Scientist: A methionine flanked by acidic residues and two phenylalanines marks this site on a carrier domain-containing protein from Mycobacteriaceae.

The target: MTGTVVIPEDTEIIGVLRDALSKLLPPEDLAQVDLAAVEAGTALLSLPIDSVVLMALMNELEDQFAVFIPEEEAFAFTVVGDIGAFIRQRLRDKAKRRQQA

The starting minibinder, 81 residues long: SNLPPGSPVALTERAVRTQMVKELTALKKNAKKLSEADIEREVKKVMKEGAAVYRANGVKVDETFVKFGEMANADIVKASQ

Folding the sequences together gives this model.
């Protein structure tokens, strides 16, 4: 039956994050960061992500994974893995609601 | 906000944030052509318009919204330098 919620692996979420940043970051910031090295343990403060880029990144992730990431949550993340964990948990909750319906 | 995805309030927050981010990104991209006073005026305008849409649709304009506006202003000023 169609409608099963797919829970993406962290590697897929991180891949979408890298792709989004490659488009969102200005050339001078791209020259100073190794996006291929980004992983779950990467500190967000180690990346050239200001508040505007952060919110643009959240918009991209929301569109890709069909979740909503409140601003309060976005500002609370400290490592890249926090973003993936939040998205995966939102999708698990969505799957649970569909099972109980 | 903690509202489920797809609710009317969550849709409003997404739409407003998408528009605000689009406008703030454009300001940041052109920041070197703007004075600090121009940046402050334009960021304030973006945030006031977003807040007005939030209030018209029952969305709370909270501390995080205000904090985002302040951080965006500082970040765009930094980009202008």
């Amino acid at each position: 039956m169609t409608g099963t919620v797919v829970i993406p692996e962290d590697t897929e979420i991180i891949g979408v994050l890298r792709d989004a940043l490659s488009k969102l970051l200005p050339p001078e910031d791209l020259a100073q960061v190794d996006l291929a090295a980004v992983e779950a343990g990467t500190a967000l403060l180690s990346l050239p992500i200001d508040s505007v880029v952060l919110m643009a990144l959240m918009n991209e992730l929301e569109d890709q994974f069909a979740v909503f990431i409140p601003e309060e949550e976005a500002f609370a993340f400290t490592v890249v893995g926090d973003i993936g964990a939040f998205i995966r948990q939102r999708l698990r909750d969505k799957a649970k609601r569909r099972q109980q319906a | 906000s903690n509202l489920p995805p797809g609710s009317p309030v969550a849709l409003t927050e997404r739409a407003v944030r998408t528009q605000m981010v689009k406008e703030l990104t454009a300001l940041k991209k052109n920041a070197k052509k703007l004075s600090e006073a121009d940046i402050e005026r334009e960021v304030k305008k973006v945030m006031k318009e977003g807040a007005a849409v939030y209030r018209a649709n029952g969305v709370k304009v909270d501390e995080t919204f205000v904090k985002f506006g302040e951080m965006a202003n500082a970040d765009i000023v930094k980009a202008s330098q």

Colleague: That is target M55. All structures and outcomes here are predictions, and experiments could disagree. We compare each design with the template, the best so far.

Scientist: Does R17V/T64K improve recognition of the target?

Colleague: No, predicted recognition is far worse, with no reliable pose. Binder R17, on helix 1, touches target M55, pairs with E62, and hydrogen-bonds to N59 and the I69 backbone. Valine cannot make those bonds. Binder T64, against target F75, changes too, so the cause is uncertain.

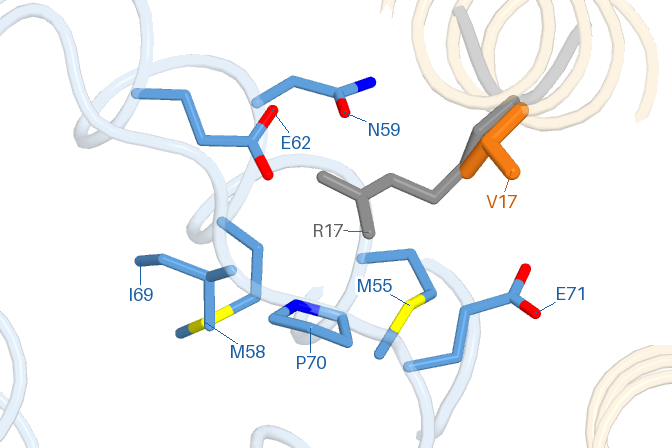
R17V on the earlier pose near target M55, N59 and E62, with the old side chain gray, the new orange and target residues blue. Only one of the repeated predictions is pictured each time, with dashes for its possible hydrogen bonds; only those that persist from model to model count as bonds in the text.

Scientist: Does E13D/Y54H improve complementarity?

Colleague: No, modelled binding is about unchanged. Binder position 13 stays acidic and still meets target F68, while binder Y54 has only a faint contact with target E71 to lose.

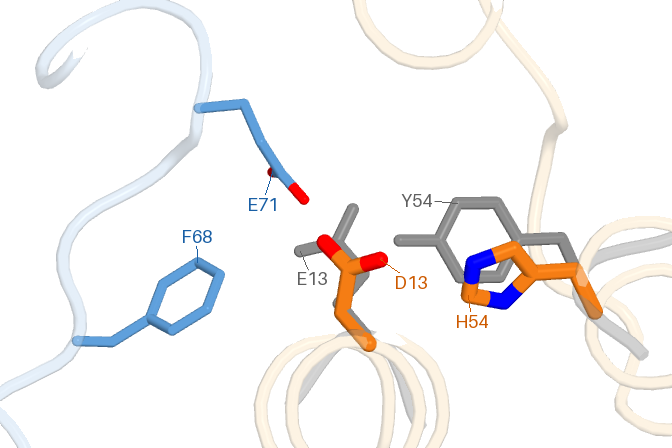
E13D/Y54H with target F68 and E71.

Scientist: Would S1G strengthen the grip?

Colleague: No, it is expected to stay roughly level. Neither residue at the binder's tip holds a steady contact.

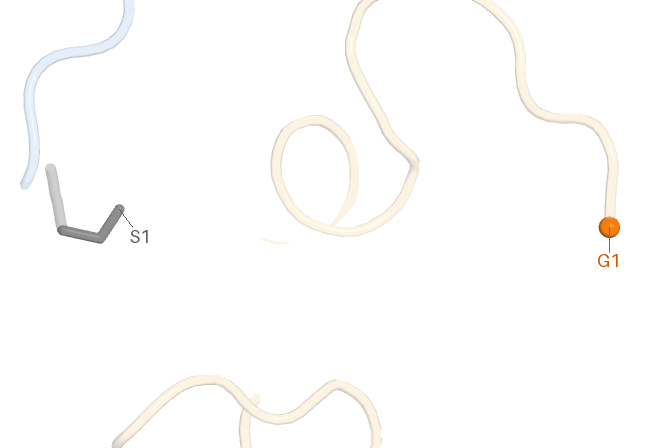
S1G, old binder laid onto the new pose, with no target residue close enough to draw.

Scientist: Does the binder do better with L3D/I76A?

Colleague: Yes, it is predicted to bind better, and this becomes the template. Unlike leucine, the binder's loop residue D3 reaches target F68, and its backbone bonds to target R90. Binder R14 and T18 gain hydrogen bonds to target N59. Position 76 makes no steady contact either way, but neither mutation is isolated.

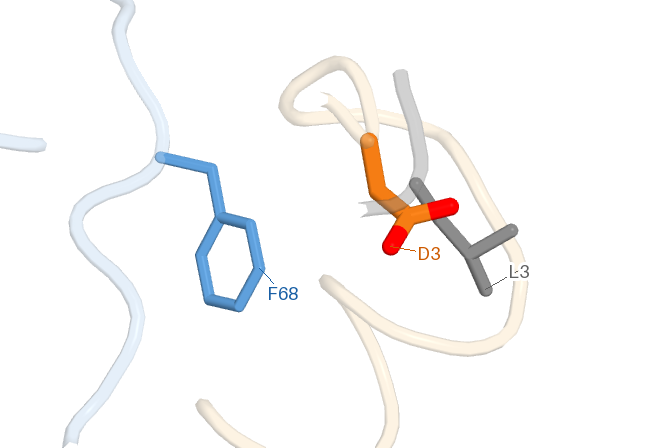
L3D with target F68.

Scientist: Does S1Y/K28Y undermine what the template does well?

Colleague: Yes, computed binding is worse. Binder S1 now bonds through its backbone to target R90, and Y1 loses that. Binder Y28 reaches target S51 and V52 but gives up lysine's salt bridge to D50. Either loss could matter.

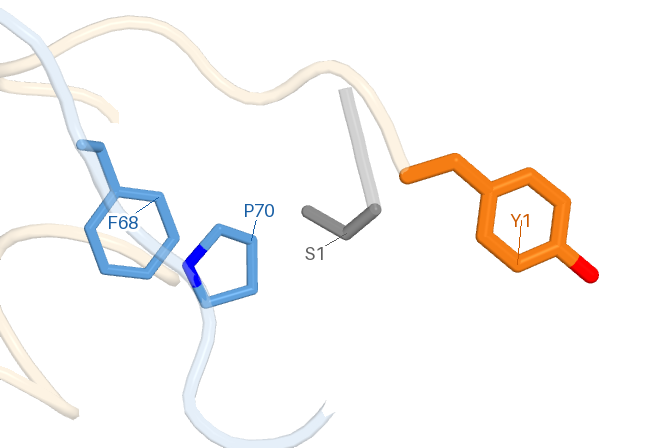
S1Y with target F68 and P70.

Scientist: Would ordering V21I/F65R give me a better binder?

Colleague: Yes, by prediction, and both carry forward. On binder helix 3, R65 turns a glancing contact with target E71 into a salt bridge. Binder I21 keeps a hydrophobic fit to target M55 and A56, though not V52, and binder M20 joins it at M55. The credit cannot be divided.

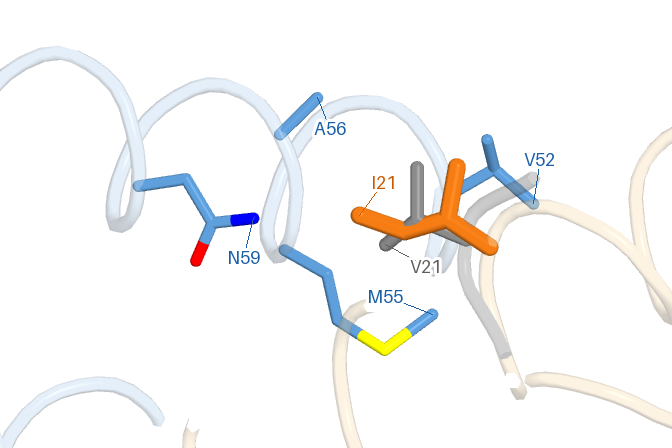
V21I with target V52, M55, A56 and N59.

Scientist: Does M20R/A72V improve recognition?

Colleague: No, predicted recognition hardly moves. Binder R20 still lies against target M55, presumably using its hydrocarbon stem, and binder position 72 only grazes target S51 either way.

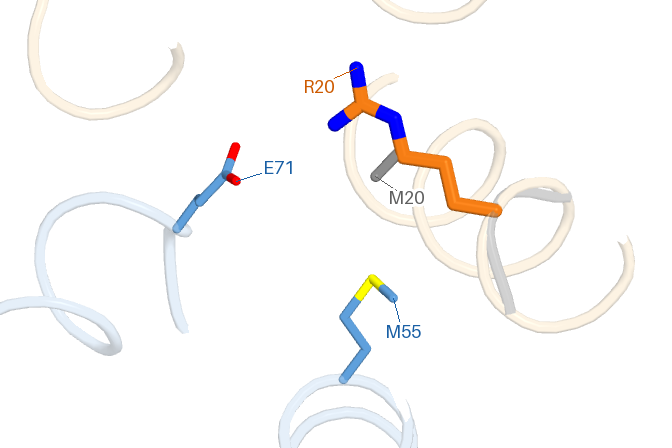
M20R with target M55 and E71.

Scientist: Does N2A improve complementarity?

Colleague: No, modelled binding is about the same. Binder N2 hydrogen-bonds to target R90 and D93, whereas alanine just brushes R90, so those peripheral bonds seem dispensable.

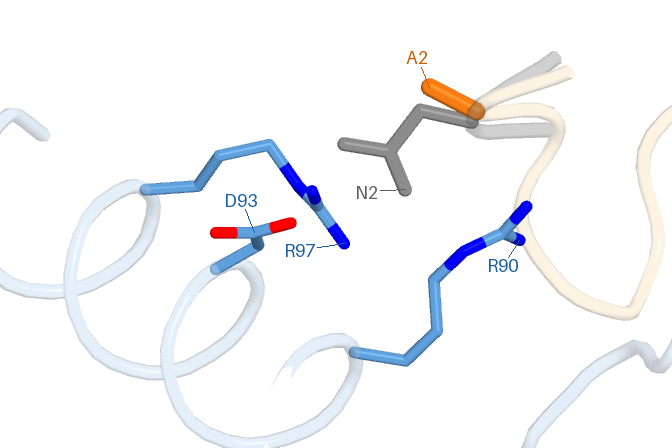
N2A with target R90, D93 and R97.

Scientist: Would A10F/D75K strengthen the grip?

Colleague: No, it is expected to weaken. Binder position 10 meets target F68 before and after. Binder D75 sits near the like charge of target D50, yet hydrogen-bonds to both the backbone and side chain of S51. Lysine holds no steady contact. Those bonds may outweigh the repulsion, though A10F could also contribute.

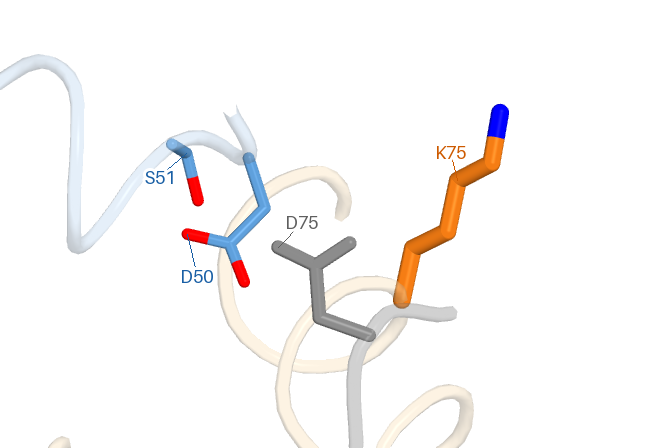
D75K with target D50 and S51.

Scientist: Does the binder do better with R17D?

Colleague: No, the prediction is far worse, with no dependable pose. This isolates binder R17. Aspartate is probably too short for its hydrogen bonds, and brings negative charge toward target E62. Valine lacks the same reach and positive charge.

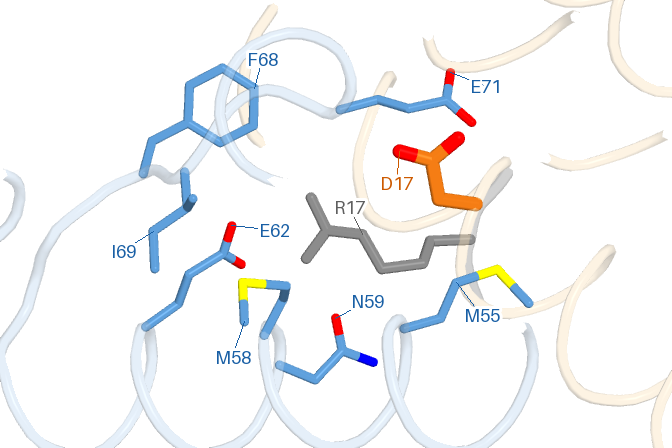
R17D on the earlier pose near target M55, N59, E62 and I69.

Scientist: Does N2R undermine the template?

Colleague: No, it keeps pace in the predictions. Like alanine, binder R2 merely skims target R90. Binder D3 also loses its backbone bond there, at no evident cost.

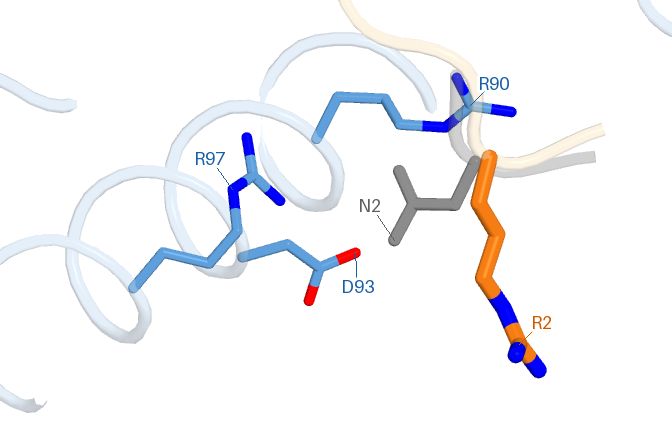
N2R with target R90, D93 and R97.

Scientist: Would ordering E13D/R65L give me a better binder?

Colleague: No, a worse one, as modelled. Leucine removes binder R65's salt bridge to target E71. Binder D13 stays near that acid but loses glutamate's bond to its backbone and the contact with target P70. E13D was tolerated earlier, which points toward R65L, though the template has since changed.

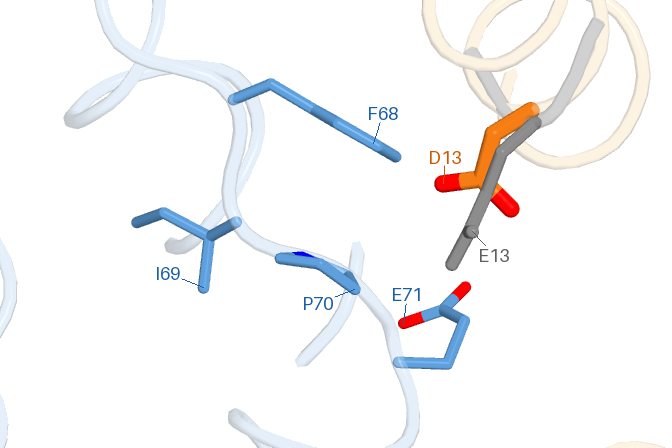
E13D with target F68, I69, P70 and E71.

Scientist: Does M20V/M71R improve recognition?

Colleague: No, predicted recognition is far worse, and no convincing pose emerges. Binder M20 rests on target M55, and binder M71 against target D50 and S51. Valine may be too short, or arginine may bring charge too near the target's leucines.

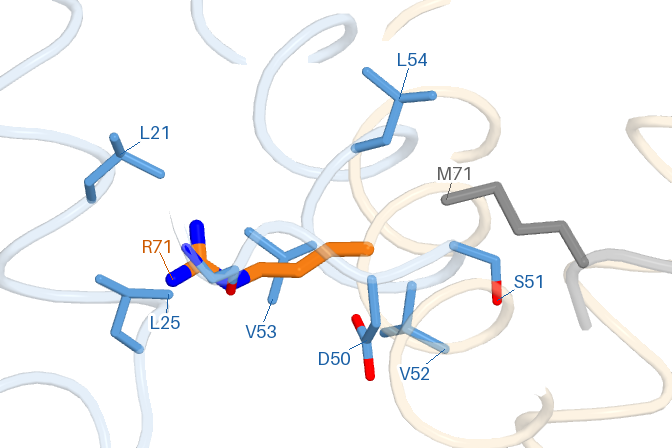
M71R on the earlier pose near target L21, L25, D50, S51 and L54.

Scientist: Does K28N improve complementarity?

Colleague: No, computed binding is far worse, without a trustworthy pose. Short, neutral asparagine cannot replace binder K28's salt bridge to target D50. Tyrosine also lost it, so this pair looks like an anchor.

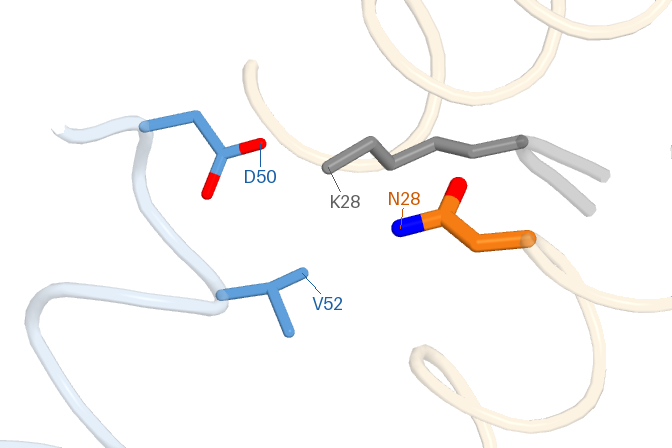
K28N with target D50 and V52.

Scientist: Would E13R strengthen the grip?

Colleague: Yes, the predicted grip strengthens, giving a new template. Binder E13 faces the like charges of target E71 and E72. Arginine forms salt bridges with both while keeping contact with F68 and P70. Turning repulsion into attraction likely explains the gain, and why aspartate offered none.

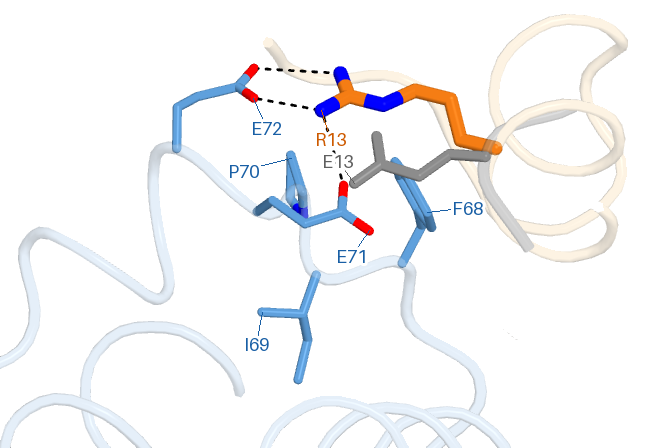
E13R with target F68, P70, E71 and E72.

Scientist: Does the binder do better with D3Y/K28R?

Colleague: No, about the same is expected. Binder R28 preserves the bridge to target D50, suggesting either long, positive side chain serves. Binder Y3 rests against target F68, which D3 now only brushes, without evident benefit.

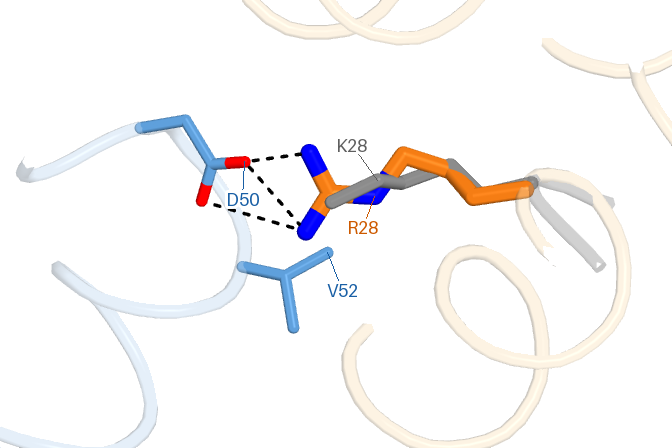
K28R with target D50 and V52.

Scientist: Does S1L/R14K undermine the template?

Colleague: Yes, modelled binding is far worse. Binder K14 keeps arginine's salt bridges to target E62 and D63 but loses its hold on N59, as does binder T18. Binder L1 loses serine's backbone bond to target R90. Arginine's broader hydrogen bonding may matter, but the mutations are not separated.

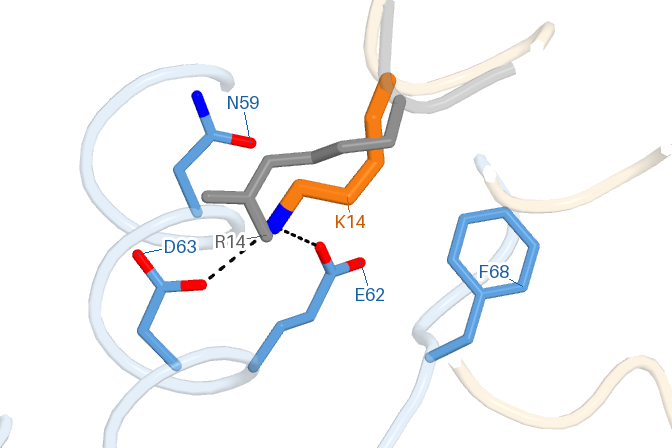
R14K with target N59, E62, D63 and F68.

Scientist: Which design comes out best?

Colleague: The one carrying L3D/E13R/V21I/F65R/I76A, predicted to bind far better than the start, with a confident interface.

Its sequence: SNDPPGSPVALTRRAVRTQMIKELTALKKNAKKLSEADIEREVKKVMKEGAAVYRANGVKVDETRVKFGEMANADAVKASQ

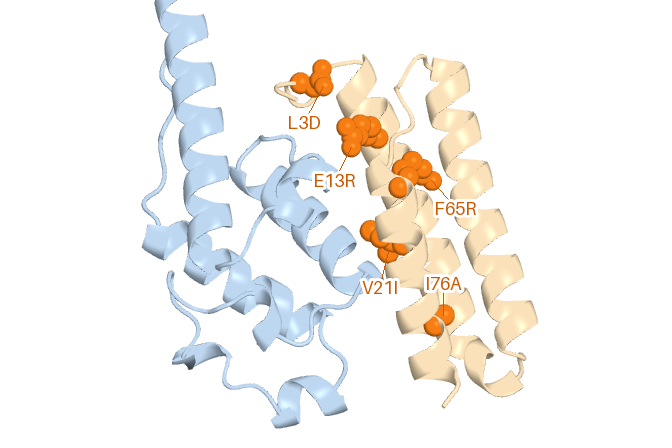
The final complex, target pale blue and binder pale orange, with side chains that differ from the start as orange spheres.

Scientist: So what does this target want?

Colleague: The predictions favor long, positive side chains along binder helix 1: arginine at 17 for target N59, E62 and the I69 backbone, arginine at 13 for E71 and E72, and lysine or arginine at 28 for D50. Arginine at 14 also appears preferable. Binder R65 accompanies a gain, though its salt bridge is not evident in the final complex.

Between the charges, binder M20, I21, F68 and M71 give nonpolar cover to target M55, A56 and F75, while binder D75 bonds to target S51. Binder position 2 tolerates varied side chains. The predictions argue against short or uncharged residues at 17 and 28, an acid at 13, and, less certainly, adding positive charge at 71 or 75.